# A nanobody against a CPCC family protein, side chain by side chain

A valine on one of the target's helices stands out at this site: the starting nanobody packs around its side chain and hydrogen-bonds to its backbone. The target is a CPCC family cysteine-rich protein from Flavobacteriaceae, possibly just one domain of it. Every structure and binding effect described here is a computed prediction, not a measurement.

Target: MERQQAIEEYSKIKLTELSQKERAEQLEVMTLEDWSDMDEWNSLPKSIQKEFEYGVEIKNPQSEKYNSVLMIWLKYSLQSVTNEFLSEKLNIDTIIGEPVELESCPCCGYRTIGERGNYDICKVCWWEDDGQDNQHSEQVMGGPNYGISLVMGRYNYLVYGLYDPKRTDLMEKKAEEREYKRGRIFEIIDNEYLVEKGTDWRWKITIA

Starting nanobody: EVQLVESGGGLVQAGGSLRLSCVASGITISDNKMAWYRQPPGNERDWVATILDTITFYADSVKGRFTVSRDNAKNTLYLQMNSLEPEDTATYYCWDLDDNIWGQGTLVTVSS

Modelled complex:
Amino acid sequence: MERQQAIEEYSKIKLTELSQKERAEQLEVMTLEDWSDMDEWNSLPKSIQKEFEYGVEIKNPQSEKYNSVLMIWLKYSLQSVTNEFLSEKLNIDTIIGEPVELESCPCCGYRTIGERGNYDICKVCWWEDDGQDNQHSEQVMGGPNYGISLVMGRYNYLVYGLYDPKRTDLMEKKAEEREYKRGRIFEIIDNEYLVEKGTDWRWKITIA
Amino acid sequence: EVQLVESGGGLVQAGGSLRLSCVASGITISDNKMAWYRQPPGNERDWVATILDTITFYADSVKGRFTVSRDNAKNTLYLQMNSLEPEDTATYYCWDLDDNIWGQGTLVTVSS
Repeated sequence: MERQQAIEEYSKIKLTELSQKERAEQLEVMTLEDWSDMDEWNSLPKSIQKEFEYGVEIKNPQSEKYNSVLMIWLKYSLQSVTNEFLSEKLNIDTIIGEPVELESCPCCGYRTIGERGNYDICKVCWWEDDGQDNQHSEQVMGGPNYGISLVMGRYNYLVYGLYDPKRTDLMEKKAEEREYKRGRIFEIIDNEYLVEKGTDWRWKITIA
Repeated sequence: EVQLVESGGGLVQAGGSLRLSCVASGITISDNKMAWYRQPPGNERDWVATILDTITFYADSVKGRFTVSRDNAKNTLYLQMNSLEPEDTATYYCWDLDDNIWGQGTLVTVSS
């Protein structure tokens, strides 16, 4: 099966799985985004395109007329998932084509970040990428990750599954790790050091 | 079907012991990050323990009393709970962090 066909088939399944709340929330988010660079968006009826003006409330988010809008979002969001994941979800043998390559999340190491330092949120560990990496990993930068340094985010991910263990509301929303390729590997060694495999970087664990 | 099923909960007197089991089906958990969480009545879920390969981590409130382990041949995660206290009363959930799958929970009630 061709990769774009597999993405379309899986997107149809995901569309049927959206709750009424999830559907409404996603359509609202899309009113805040610019989709005009996409040919598929520009092929939608003009009346639908106009409803997505910045700040316009979607009055009937459950209407089937928005299925094509949500399909655009679903297919876009799946461009970087692995062929192995799609093959398993669709119960098919072979997918032809390659995923769009992403950068490795500096917190969990999975390839979930478009451009480093652009505040993309990692779908696996929920770290918001402010551009921190190994050279500044112990600093609390006071940005979108609040009081959590990158080393603490890495430790928290390995132990709790998220960069911030207090965000239990996000645990059900996190992506499966196998959805994405692993680019960087962080490990805890001897319950004493956090290391990045294949580099000289290490941090002595100081949290008890 | 992919699922985690907890068992072994029940009513126990303070100072007693219980062993919780989490049996996985449809997936293999032998190499996965696995955790136990608990939700006391009327409260949010709290982290209890994590097993990462052979390394184990524990919340301060349970350290020394609880032991997390797994049996790869049985595809099962365990939580051995000793010296139980009334504050340990909660619904206990297992979580496969790699696959992001939760069990339905097993209730533990510790009476004074």

Numbering runs sequentially along each chain, with no antibody scheme. Each variant is made from the best design so far, the incumbent, and compared with it.

## CDR2 and the patch around Val159

F57H seems to diminish predicted affinity sharply. The binder's Phe57 packs against the target's Tyr155, Val159 and Ile188, whereas the histidine variant has no reliable pose. A smaller, more polar ring probably suits this hydrophobic patch poorly. Phe57 stays.

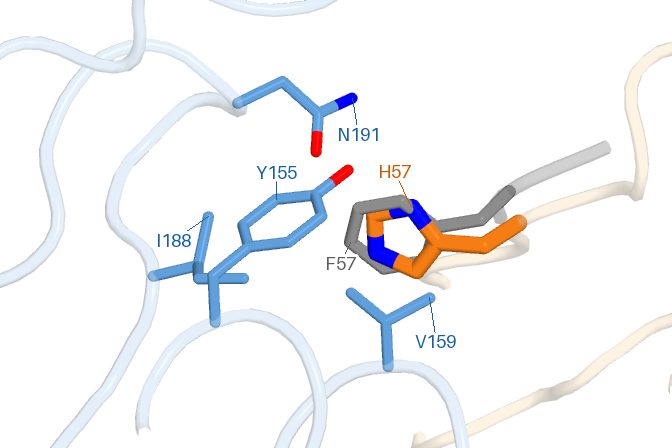
F57H beside the target's Tyr155, Val159, Ile188 and Asn191, with the old side chain gray, the new one orange and target residues blue. Only one of the repeated predictions is pictured each time, with dashes for its possible hydrogen bonds; the text follows the consensus of the predictions, so the two can differ.

Flag on T50G: a large predicted affinity loss. Thr50 of CDR2 packs on the target's Val159 and hydrogen-bonds to its backbone. Glycine has no side chain for either job, which may be why the complex cannot be modelled with confidence. Thr50 is kept.

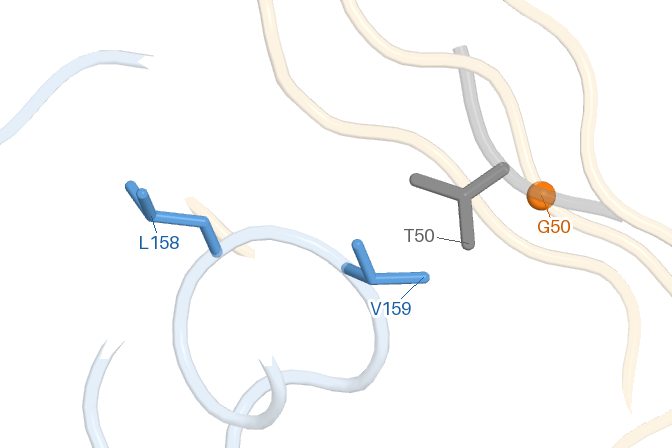
T50G with the target's Leu158 and Val159.

In the L52D variant, the binder's modelled hold on the target is much weaker. Leu52 of CDR2 only grazes the target's Leu158, yet aspartate leaves the binding geometry uncertain. Placing a charge beside a greasy side chain may cost more than losing such light contact. The change is dropped.

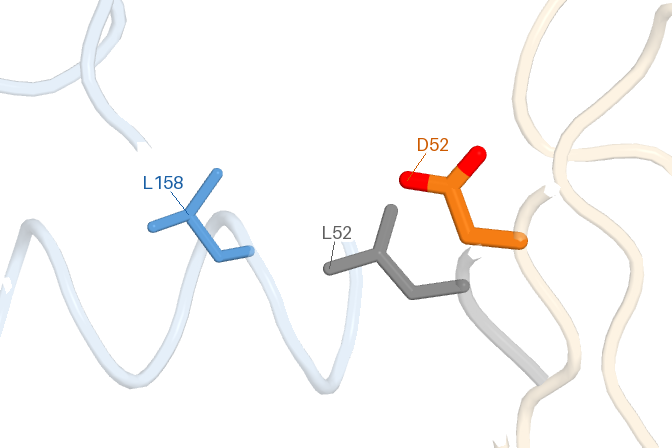
L52D next to the target's Leu158.

## CDR1 between Tyr157 and Glu177

With K33R, the binder is predicted to bind the target far more tightly. Lys33 packs on the target's Tyr157 and forms a salt bridge with Glu177. Arginine keeps both, packs on Leu158, and hydrogen-bonds to the Tyr157 side chain and the backbones of Tyr157 and Leu158. The binder's Leu52 also settles against Leu158.

Arginine's broad guanidinium group can serve several partners at once, which plausibly outweighs its proximity to the target's positive Lys174. This variant becomes the incumbent.

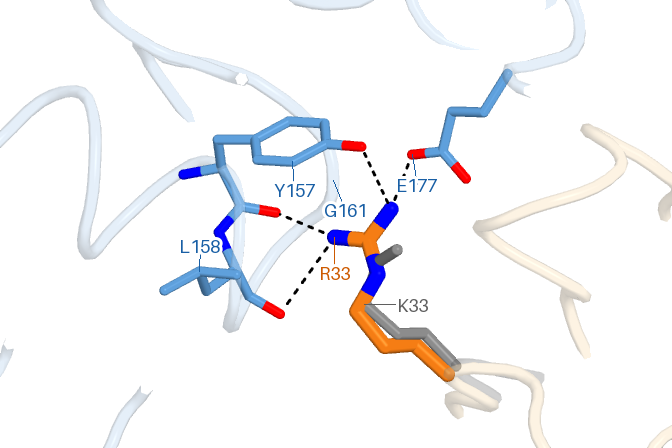
K33R among the target's Tyr157, Leu158, Gly161 and Glu177.

## CDR3 along the target's surface

L97I seems to leave predicted affinity about intact. The binder's Leu97 packs on the target's Tyr160 and Gly161 and makes a backbone hydrogen bond to Lys174. Isoleucine retains only the Gly161 contact. Elsewhere in the binder, Leu52 loses its packing on Leu158, while framework Tyr37 gains a hydrogen bond to the Tyr160 backbone. These shifts may offset one another, and Leu97 stays.

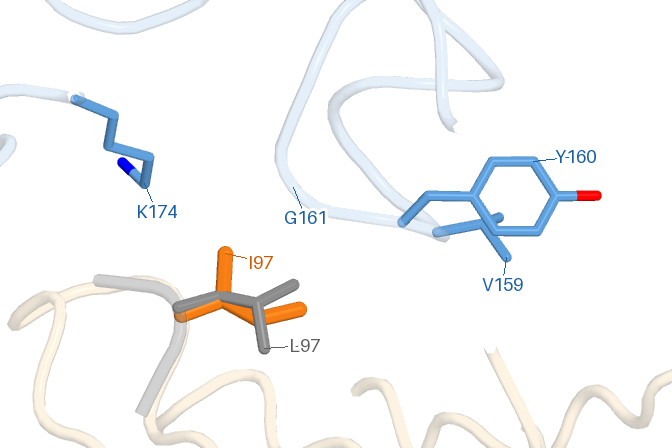
L97I with the target's Val159, Tyr160, Gly161 and Lys174.

Flag on D99N: a possible no-op for computed affinity. The binder's Asp99 forms a salt bridge with the target's Arg178 but also lies near the negative Glu176. Asparagine merely brushes these residues and Glu177. Removing an attraction and a repulsion together probably comes out even, so the incumbent stands.

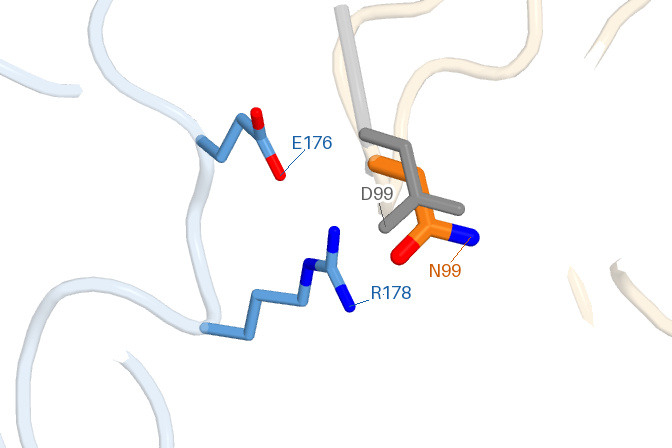
D99N near the target's Glu176 and Arg178.

In the D98N variant, the binder's predicted hold on the target is stronger. The binder's Asp98 shares a backbone-to-backbone hydrogen bond with the target's Glu177, bringing their negative charges close. Asparagine preserves the bond and packs on Glu177. In the framework, Tyr37 gains a hydrogen bond to the target's Tyr160 backbone, and Glu44 gains one to Thr168.

Unlike its neighbor at 99, this aspartate has no salt bridge to lose, so relief of repulsion is a likely explanation. The incumbent now carries K33R+D98N.

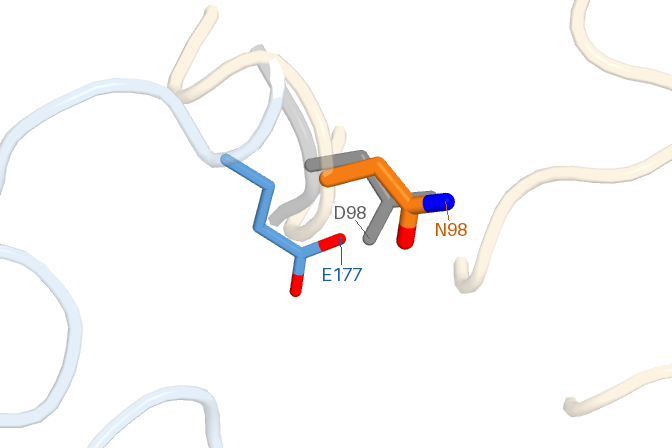
D98N beside the target's Glu177.

## CDR2 beside Ile188 and Leu158

With I55N, the binder is expected to bind the target about as tightly. The binder's Ile55 packs on the target's strand residue Ile188 and on Asn191 in the following loop. Asparagine still packs on Asn191 and hydrogen-bonds to the backbones of Ile188, Asp190 and Asn191. The binder's Thr56 adds a backbone hydrogen bond to Asn191. New hydrogen bonds replace bonds to water, so they may only repay the lost hydrophobic packing. Ile55 is retained.

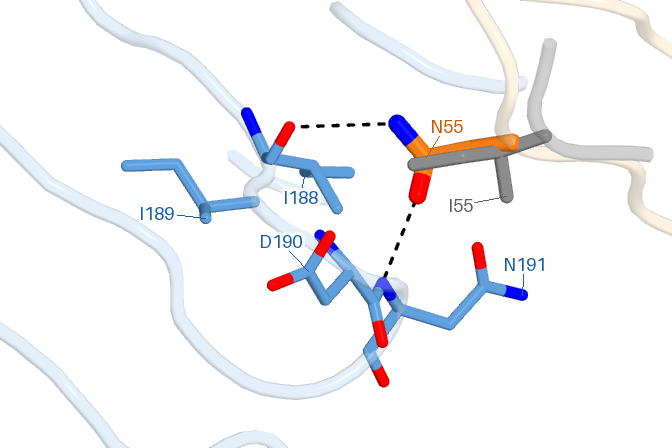
I55N with the target's Ile188, Ile189, Asp190 and Asn191.

L52A seems to leave modelled affinity roughly intact. In the incumbent, Leu52 packs on the target's Leu158, while alanine makes no consistent contact. Leucine's packing thus appears dispensable, suggesting that the earlier aspartate suffers from its charge more than its size. The change is not adopted.

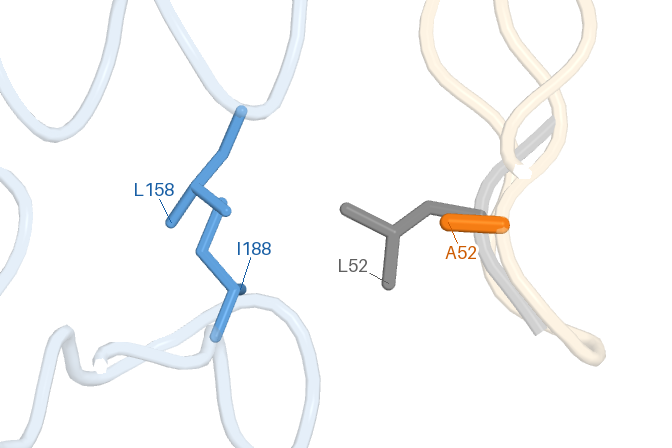
L52A near the target's Leu158 and Ile188.

## CDR3 at the Lys174 loop

Flag on N100L: a steep drop in predicted affinity. The binder's Asn100 packs on the target's Lys174 and hydrogen-bonds to its backbone. Leucine packs on Lys174 and Ala175, but its side chain cannot make that bond. The binder's Trp95 and Leu97 also lose their contacts with Lys174, and Glu44 loses its bond to Thr168. The asparagine may hold CDR3 in register against this loop, and it stays.

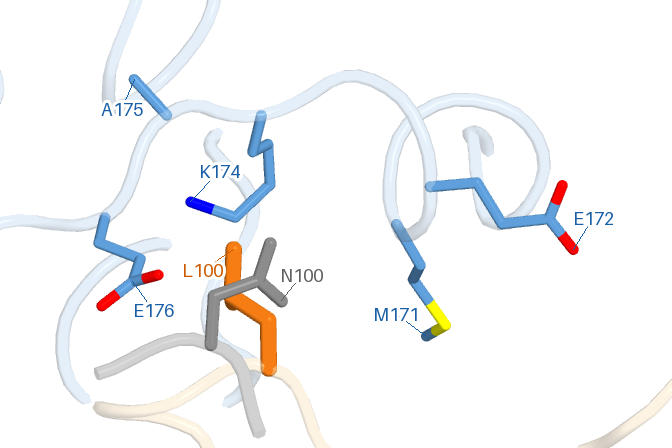
N100L with the target's Met171, Glu172, Lys174, Ala175 and Glu176.

## Across the center of the interface

In the R33E variant, the binder's computed hold on the target is far weaker. Arg33 bonds to and packs on the target's Tyr157 and Leu158 while pairing with Glu177. With glutamate, no dependable pose emerges. It would presumably repel Glu177, and it cannot donate hydrogen bonds to backbone carbonyls. The incumbent keeps Arg33.

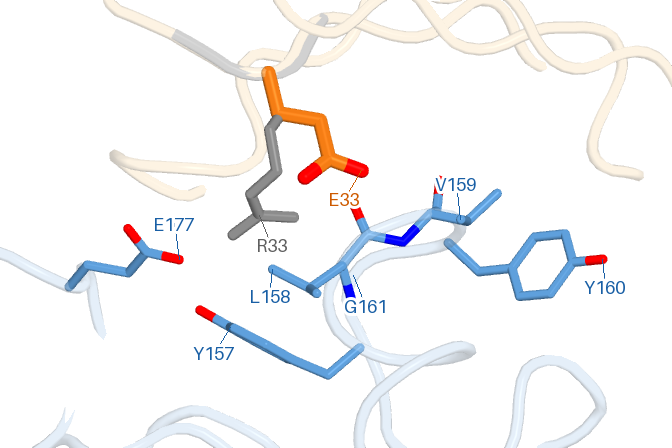
R33E laid onto the earlier design's pose, with the target's Tyr157, Leu158, Val159, Tyr160, Gly161 and Glu177.

With F57S, the binder is predicted to bind the target much less tightly. Serine replaces the ring that covers the target's Tyr155, Val159 and Ile188, and the binder's placement becomes uncertain. Together with the histidine result, this points to a need for a large nonpolar side chain. Phe57 remains.

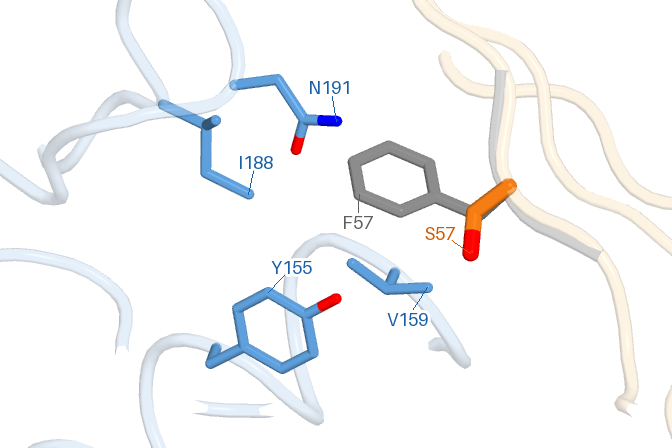
F57S laid onto the earlier design's pose, with the target's Tyr155, Val159, Ile188 and Asn191.

L97W seems to cut predicted affinity severely. Leu97 lies against the target's Tyr160 and Gly161, and tryptophan yields no trustworthy model of the complex. Since the leucine-sized isoleucine is tolerated, the bulky indole probably lacks room. The change is discarded.

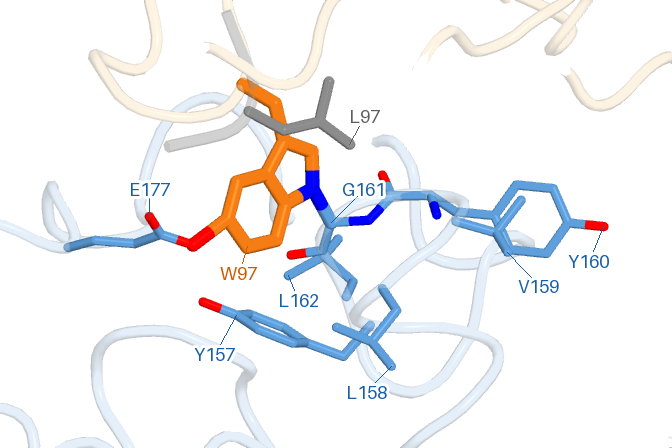
L97W with the target's Tyr157 through Leu162 and Glu177.

## Around Leu158

Flag on L52I: a predicted affinity gain. Both leucine and isoleucine pack on the target's Leu158, and the binder's Glu44 loses its hydrogen bond to Thr168, so the contacts do not explain the result. Isoleucine's branching near the backbone might fit or steady CDR2 better. The change joins the incumbent.

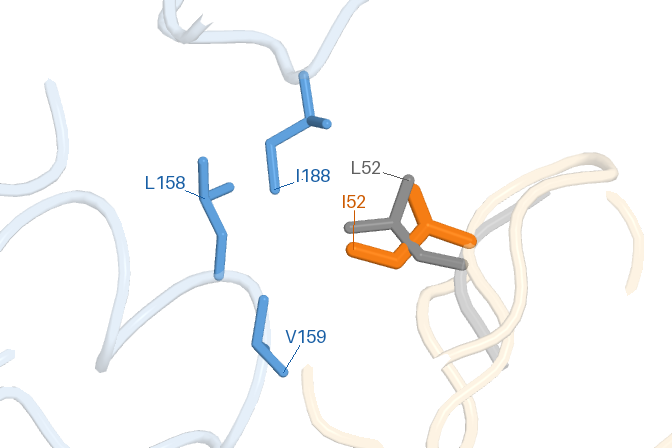
L52I beside the target's Leu158, Val159 and Ile188.

In the R33K variant, the binder's modelled hold on the target is much weaker. Lysine keeps the salt bridge with the target's Glu177 but gives up arginine's packing on Leu158 and its bonds to the Tyr157 and Leu158 backbones. Elsewhere, the binder's Arg45, Ile55 and Phe57 lose packing on Met171, Ile188 and Tyr155, respectively, although Asn98 gains a hydrogen bond to Glu177. Positive charge alone appears unable to match arginine, which stays.

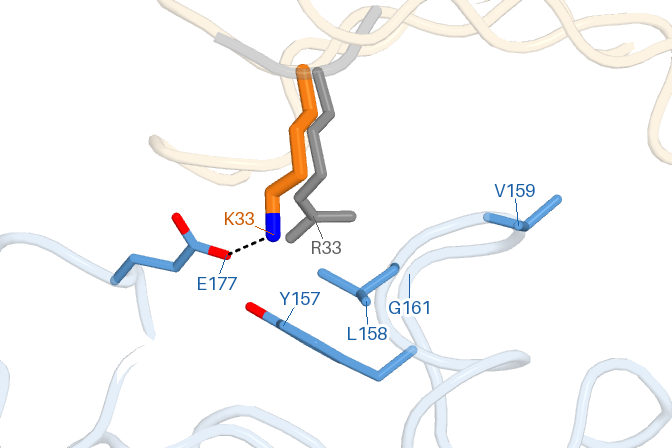
R33K among the target's Tyr157, Leu158, Val159, Gly161 and Glu177.

## The whole interface

The best design is K33R+L52I+D98N. It has a confidently modelled interface and is predicted to bind far more tightly than the starting nanobody.

Final nanobody: EVQLVESGGGLVQAGGSLRLSCVASGITISDNRMAWYRQPPGNERDWVATIIDTITFYADSVKGRFTVSRDNAKNTLYLQMNSLEPEDTATYYCWDLNDNIWGQGTLVTVSS

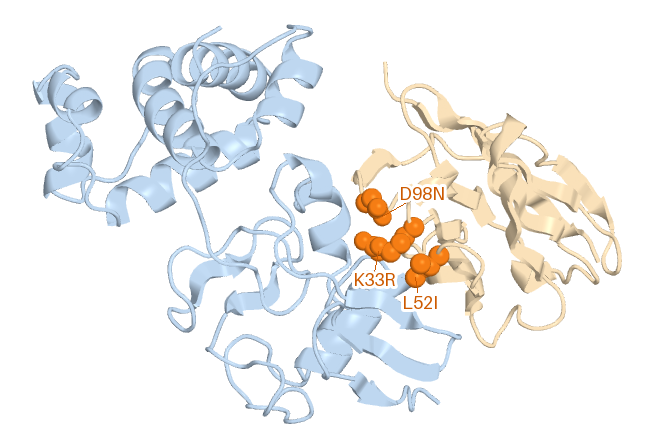
The final complex, with the target pale blue, the binder pale orange and side chains that differ from the start as orange spheres.

The predictions favor arginine at binder position 33, linking the target's Tyr157 and Leu158 backbones to Glu177. Around the target's Val159, they favor a large nonpolar ring at 57, threonine's combined packing and hydrogen bonding at 50, and an uncharged residue at 52, with isoleucine the best tried. The binder's Tyr37, Arg45, Trp95 and Trp102 pack on the target's Met171, and Trp47 on Val159 and Tyr160, though no variant tests them.

In CDR3, the predictions favor a medium aliphatic side chain at 97, neutral asparagine at 98 beside the target's Glu177, and a hydrogen-bonding asparagine at 100 for the Lys174 backbone. Positions 55 and 99 both tolerate asparagine. The things to avoid are negative charge at 33, 52 or 98, a return to lysine at 33, glycine at 50, smaller polar residues at 57, extra bulk at 97 and a purely hydrophobic side chain at 100.